The surface that this binder covered on its target, an ABM domain-containing protein, was formed by two neighboring helical stretches. One mixed charged side chains with hydrophobic ones, while the other was rich in alanine and proline.

Target sequence: MSEPTILHATFTAQPGAGDRVAALVRDFAEVVRAEEGNIVFDATRLVDDPDRFFVYEVYCDEAAFQAHIAAPAGVPFNAALQELIVEPSSQLTFLRRL

The binder was a helical miniprotein of 69 residues, and it started as: SARRAAAAKRLFRGLFDFIEEDARPNPELFERWKDLRRLVEEDDEAATRAEVDSAMGELYRAVAEAKRQ

This is the structural model for those sequences.
């Protein structure tokens, strides 16, 4: 029985880049939500530190997540994101439903 | 689908806006920026094609490299 793939992505905008990261992620979220296998892509920023971002993601199953990883739009998005954040790349943490 | 193509095009418009100022001082990079932007604006499906996504990623990296110099 296949289970959904659930994760969050976190990253921190470099000083002065917070709104640029927000806009980039907002536009990317529209692309991801149009993927057949994406159930949730909810991008947020912390109230008390708006340079810090938290994205909650749910995909139908592992295959849907792998299709998302292979999707070509990720290439230019990640190239742009990596120029604007402190971390080398977005930080993924996989979750299990209780 | 039309929804997927529209979302991809919107993402690319934002990407072009982000690097225009950094690309403009380098004539070769600015020509690449203009050519790729024209392609994406004139063809609603362009931003969904893998080779176009790769070209955009390469442009971003090249602009970043030029900026460090």
């Amino acid at each position: 029985m296949s289970e959904p793939t659930i994760l969050h992505a976190t990253f921190t905008a470099q000083p002065g880049a917070g709104d640029r990261v927000a806009a980039l992620v907002r536009d990317f979220a529209e692309v991801v939500r149009a993927e057949e296998g994406n159930i949730v892509f909810d991008a947020t920023r912390l109230v008390d530190d708006p340079d810090r971002f938290f994205v909650y993601e749910v995909y139908c199953d592992e295959a849907a997540f792998q299709a998302h990883i292979a999707a070509p739009a990720g290439v230019p998005f990640n190239a742009a994101l990596q120029e604007l954040i402190v971390e080398p790349s977005s930080q993924l943490t996989f979750l299990r439903r209780l | 689908s039309a929804r997927r193509a529209a979302a991809a095009k919107r993402l690319f418009r934002g990407l072009f806006d982000f690097i225009e100022e950094d690309a403009r001082p380098n004539p070769e990079l600015f020509e690449r920026w203009k050519d790729l932007r024209r392609l994406v604006e004139e063809d609603d499906e362009a931003a969904t094609r893998a080779e176009v996504d790769s070209a955009m990623g390469e442009l971003y990296r090249a602009v970043a490299e030029a900026k460090r110099q």

Its first helix lay against the target's Asp27, Phe28, Glu30 and Val31, and its third ran along the target from Pro72 to Glu83. Each variant made replacements in the running best binder, initially this starting design. All structures and outcomes here were computed, and none came from a measurement.

The first variant was R10E+R61A. The binder's Arg10 had formed a salt bridge with the target's Glu30, while Arg61 only grazed the target's Ala79. The modelled interface deteriorated sharply, and the binder could not be placed reliably. Facing Glu30 with another negative charge probably turned attraction into repulsion, although losing Arg61 may also have mattered.

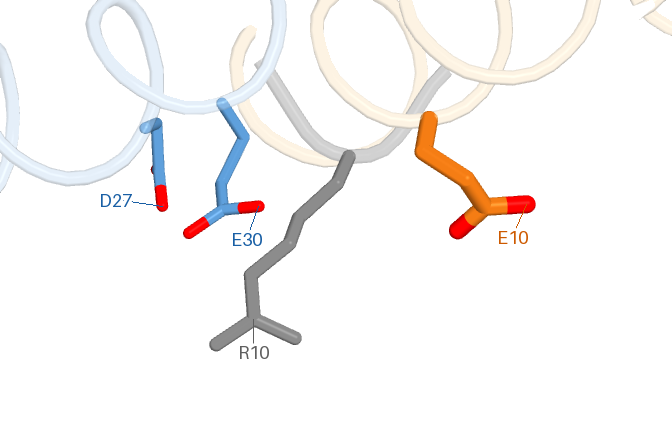
R10E beside the target's Asp27 and Glu30, with the old side chain in gray, the new one in orange and target residues in blue. Throughout, dashed lines are the polar contacts of just the one model drawn; the description keeps to bonds found in a majority of the models.

A50P+S54K changed the third helix, where Ala50 rested on the target's Pro72 and Ser54 brushed its Val75. The modelled interaction got much stronger, and this became the running best. Both new residues kept much the same contacts. Elsewhere, the binder's Tyr60 reached the target's Glu83, and Arg3 lost a hydrogen bond to the target's backbone at Arg33. Proline may have stiffened the binder locally, but the contacts do not explain so large a gain.

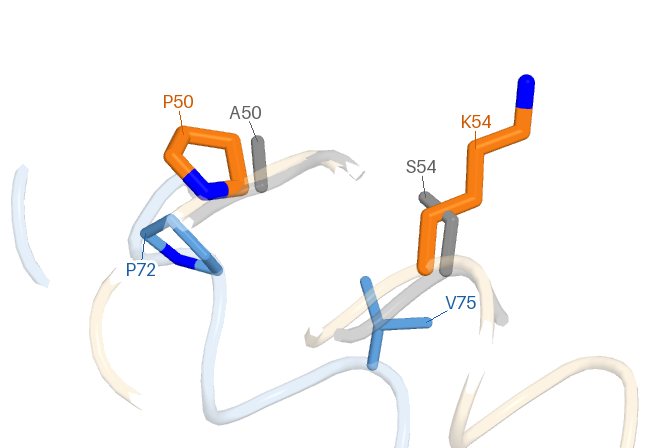
A50P and S54K with the target's Pro72 and Val75.

Next came D53A+Y60F, on the same helix. Asp53 had lain against the target's Pro72 and Pro76, and Tyr60 against its Ala79, Ala80 and Glu83. The result was about level by the score, so the pair was not kept. Ala53 let go of Pro76 and Phe60 of Glu83, while the binder's Leu15 and Phe18 found new hydrophobic contacts that may have compensated.

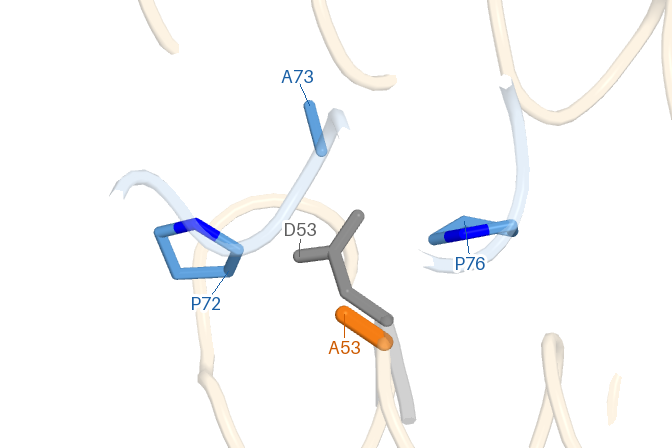
D53A near the target's Pro72, Ala73 and Pro76.

On the first helix, R4F+L11I replaced an arginine that touched the target's Ala34 and a leucine nestled among its Asp27, Phe28 and Val31. The pair was computed to be highly unfavorable, with no dependable binding geometry. Isoleucine branches closer to the backbone than leucine and may have fitted poorly, though its effect cannot be separated from that of Phe4.

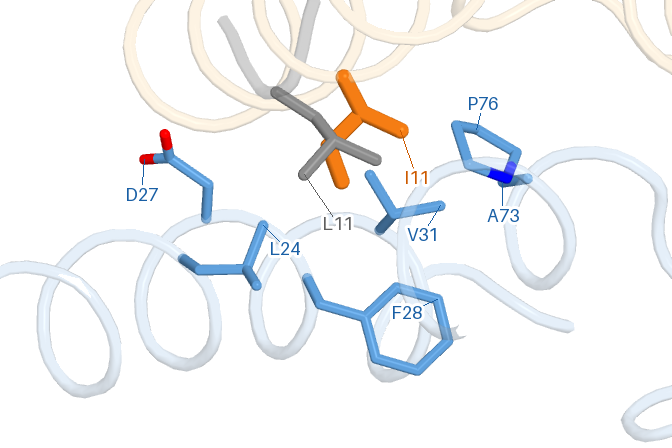
L11I among the target's Leu24, Asp27, Phe28 and Val31.

D53F+Y60M returned to the binder's aspartate over the target's Pro72 and Pro76, and its tyrosine over Ala79, Ala80 and Glu83. Predicted affinity hardly moved, and the running best stayed. Phe53 added the target's Ala73, and Met60 traded Glu83 for Pro76, but the binder's Arg61 lost its hold on the target's Ala79 and Gln82. Gains and losses plausibly cancelled.

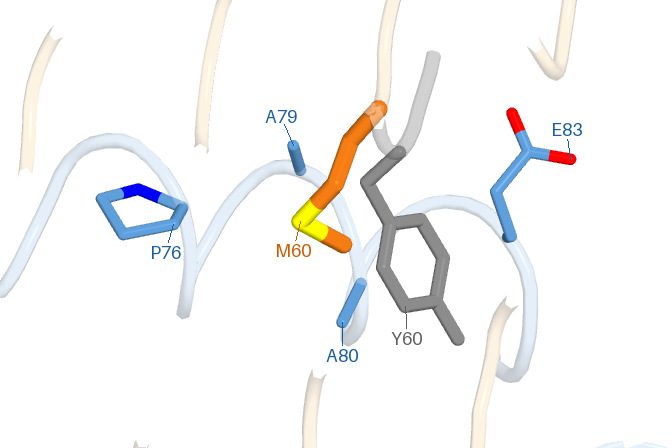
Y60M with the target's Pro76, Ala79, Ala80 and Glu83.

In G57I+A64K, two small residues of the third helix grew. Gly57 had skimmed the target's Val75, Pro76 and Ala79, and Ala64 had met its Glu83. This variant was far inferior by the score and yielded no trustworthy complex. Lysine could in principle pair with Glu83, but isoleucine may have found no room where the helices passed so closely.

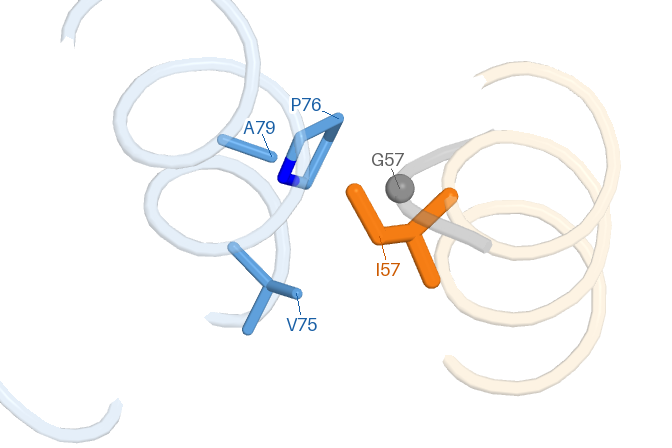
G57I facing the target's Val75, Pro76 and Ala79.

L11P+R61E altered both contact helices. Leu11 had sat against the target's Asp27, Phe28 and Val31, and in the running best Arg61 leaned on the target's Ala79 and hydrogen-bonded to its Gln82. The replacements were expected to reduce affinity greatly, and the binder's position became uncertain. Proline within a helix breaks backbone hydrogen bonding, and glutamate cannot donate hydrogen bonds as arginine does, so either could have been responsible.

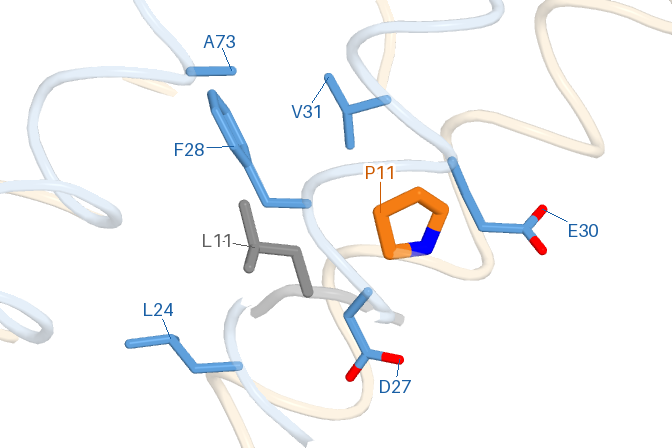
L11P near the target's Asp27, Phe28, Glu30 and Val31.

R4V+R61V removed two binder arginines, one beside the target's Ala34 and the other beside its Ala79 and Gln82. The modelled interaction got much weaker, leaving no reliable arrangement to inspect. Valine is short and a modest helix former, so it may have cost both reach and helical stability.

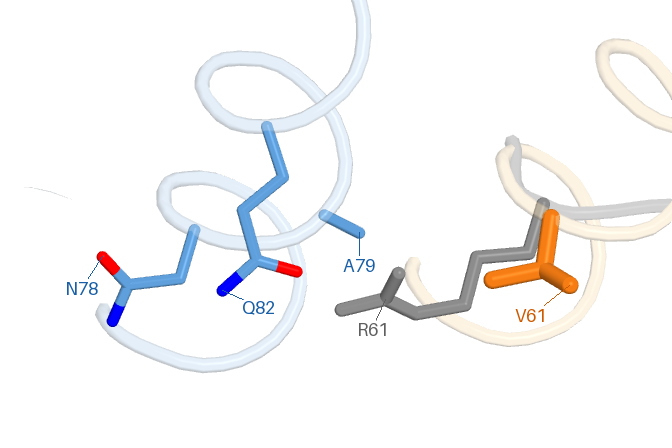
R61V beside the target's Asn78, Ala79 and Gln82.

R10V+L11Y changed adjacent binder residues, the arginine paired with the target's Glu30 and the leucine against its Asp27, Phe28 and Val31. The modelled interface deteriorated badly. Tyr11 kept the leucine's partners, added the target's Pro76 and Phe77, and hydrogen-bonded to the backbone of its Ala73 and Phe77, while Val10 merely brushed Asp27. The lost salt bridge may have outweighed these additions, or burying a hydroxyl may have carried its own cost.

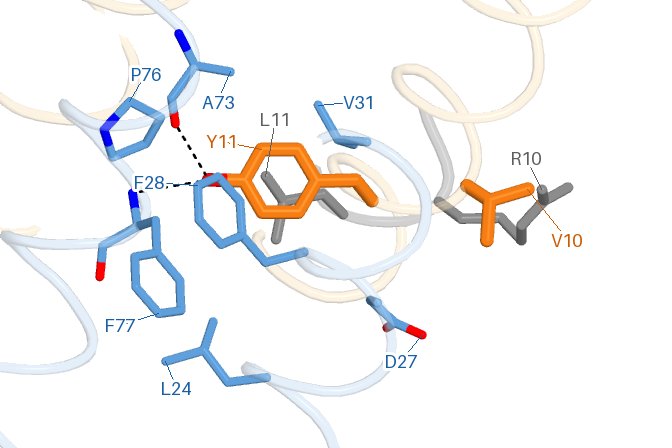
L11Y and R10V with target residues including Asp27, Phe28, Ala73 and Phe77.

With D53V+Y60S, valine took the aspartate's place over the target's Pro72 and Pro76, and serine replaced the ring covering its Ala79, Ala80 and Glu83. This was computed to be strongly unfavorable. Val53 still touched both prolines, but Ser60 scarcely reached Ala79, and the binder's Arg61 lost its contacts. Since variants with phenylalanine or methionine at position 60 had held level, lost bulk there was the likelier cause.

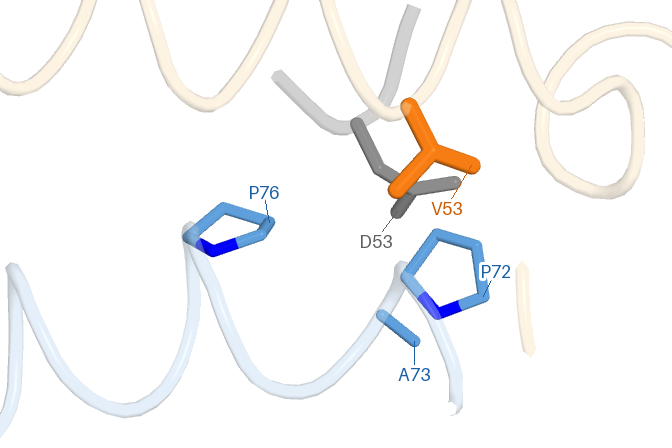
D53V against the target's Pro72, Ala73 and Pro76.

L15R+D53A replaced the first helix's Leu15, which touched the target's Pro76, along with Asp53, which touched both Pro72 and Pro76. Predicted affinity fell steeply, and no convincing complex emerged. D53A had been tolerated in another pairing, which pointed toward Arg15 and the cost of bringing a charge into a hydrophobic patch.

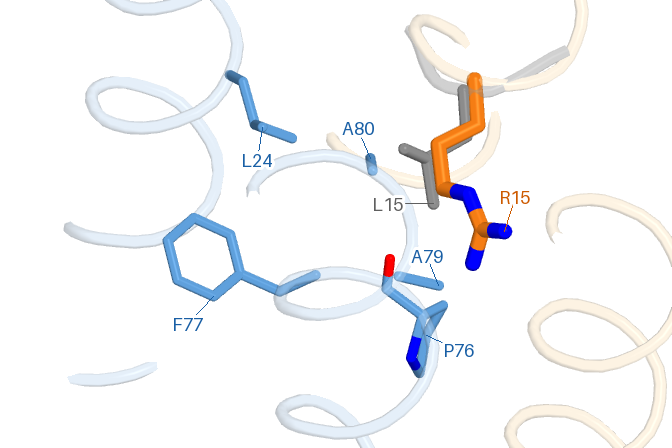
L15R, overlaid on the earlier design's pose, with the target's Leu24, Pro76, Phe77, Ala79 and Ala80.

L11F+F18L swapped two side chains along the first helix. Leu11 had contacted the target's Asp27, Phe28 and Val31, and Phe18 its Arg20. The modelled interface improved, making this the running best. Phe11 kept the old partners and reached the target's Phe77, while Leu18 added its Leu24 and Leu84. Elsewhere, the binder's Asp53 gained the target's Ala73, while Phe12 and Tyr60 lost the target's Pro76 and Glu83, respectively. Both new residues spanned the two target helices, a plausible benefit that cannot be assigned to either alone.

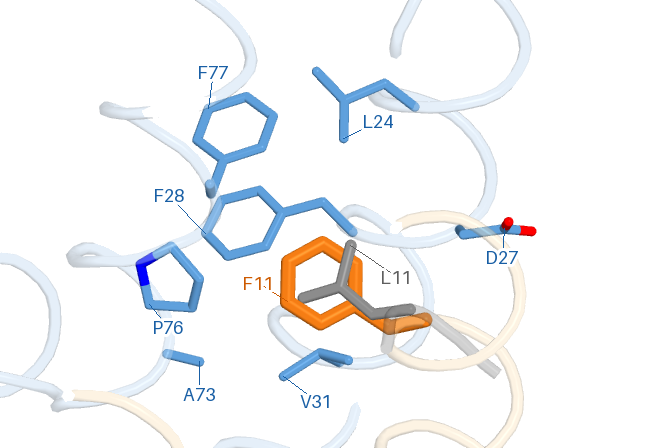
L11F among target residues including Asp27, Phe28, Val31 and Phe77.

A7M+F11V enlarged the binder's Ala7, which lay on the target's Glu30 and Val31, and shrank the ring that extended from Asp27, Phe28 and Val31 to Phe77. The variant was far inferior by the score, and its placement was unreliable. Valine probably left the ring's space unfilled, although methionine might also have crowded its neighbors.

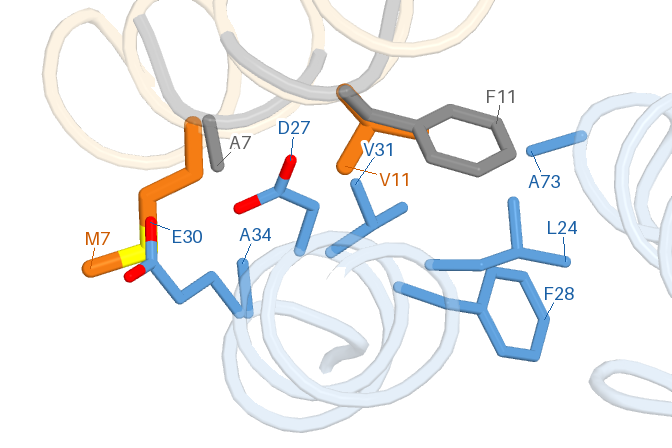
F11V and A7M with the target's Asp27, Phe28, Glu30, Val31 and Ala34.

In R3K+R10E, the binder's Arg3 had only glanced off the target's Arg33 and Ala34, whereas Arg10 held the salt bridge to Glu30. The modelled interaction became far weaker. Lys3 settled on Ala34, but Glu10 found no lasting partner, and the binder's Pro50 left the target's Pro72. Charge reversal opposite Glu30 was again a likely cause.

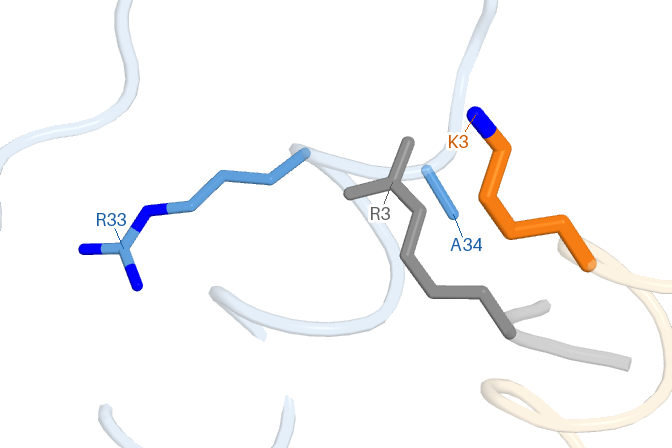
R3K beside the target's Arg33 and Ala34.

A7I+Y60F changed the binder's alanine on the target's Glu30 and Val31, and its tyrosine on Ala79 and Ala80. Expected affinity was essentially unchanged, and the pair was not carried forward. Both new residues kept those partners, suggesting that position 7 had some spare room and that the tyrosine's hydroxyl contributed little.

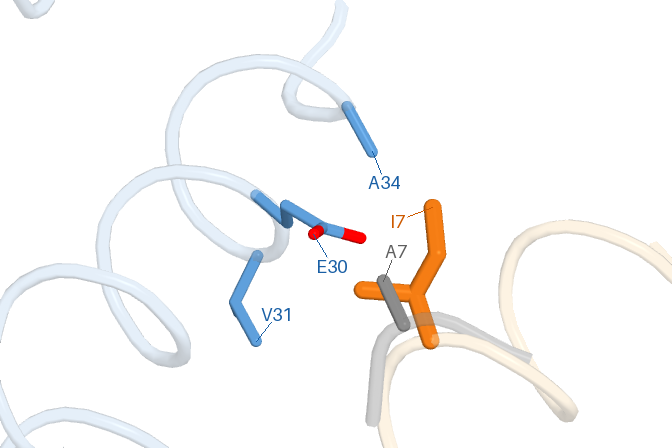
A7I with the target's Glu30, Val31 and Ala34.

M56Y+G57Y placed two rings on the third helix, where Met56 had rested on the target's Pro76 and Gly57 had lightly met its Val75, Pro76 and Ala79. The change was computed to be very unfavorable, with no well-defined way of docking. As with the earlier isoleucine, bulk at position 57 may have held the helices apart.

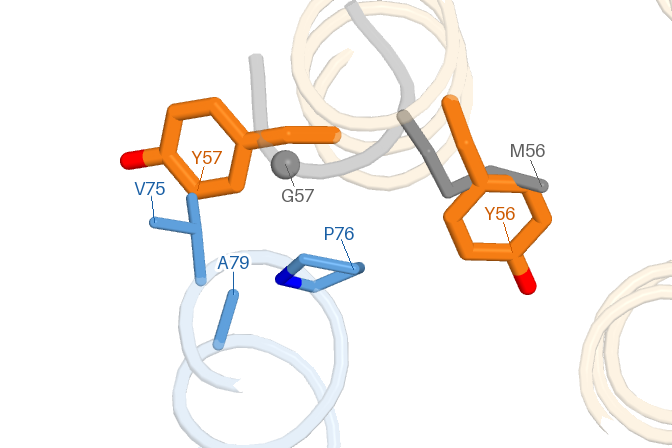
G57Y and M56Y facing the target's Val75, Pro76 and Ala79.

The best design overall combined A50P+S54K with L11F+F18L and was far superior to the start by the score, with a confidently predicted interface.

Its sequence was: SARRAAAAKRFFRGLFDLIEEDARPNPELFERWKDLRRLVEEDDEAATRPEVDKAMGELYRAVAEAKRQ

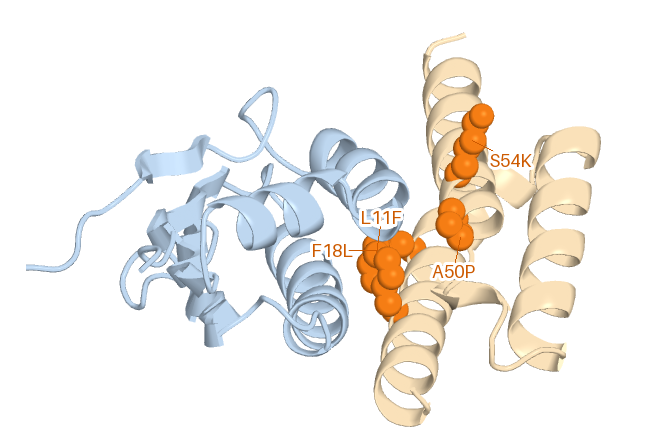
The final complex, with the target in pale blue, the binder in pale orange and the side chains that differ from the start as orange spheres.

Against this target, the predictions favored a first helix that laid hydrophobic side chains between the two target helices: Phe11 toward the target's Phe28, Val31 and Phe77, Leu15 on its Pro76, and Leu18 toward its Leu24 and Leu84. Beside them, they favored the binder's Arg10 opposite the target's Glu30. On the third helix, they preferred Pro50 with Lys54, glycine at 57 next to Met56, and a large, mostly nonpolar side chain at 60 over the target's Ala79 and Ala80. Binder positions 7 and 53 appeared more forgiving.

Because replacements came in pairs, the warnings are inferences. The predictions argued against losing the positive charge at binder position 10, proline or beta-branched residues at 11, a charge at 15, bulk at 57 and a small residue at 60. Every variant that replaced the binder's Arg4 or Arg61 also fared much worse in the models, which favored keeping both.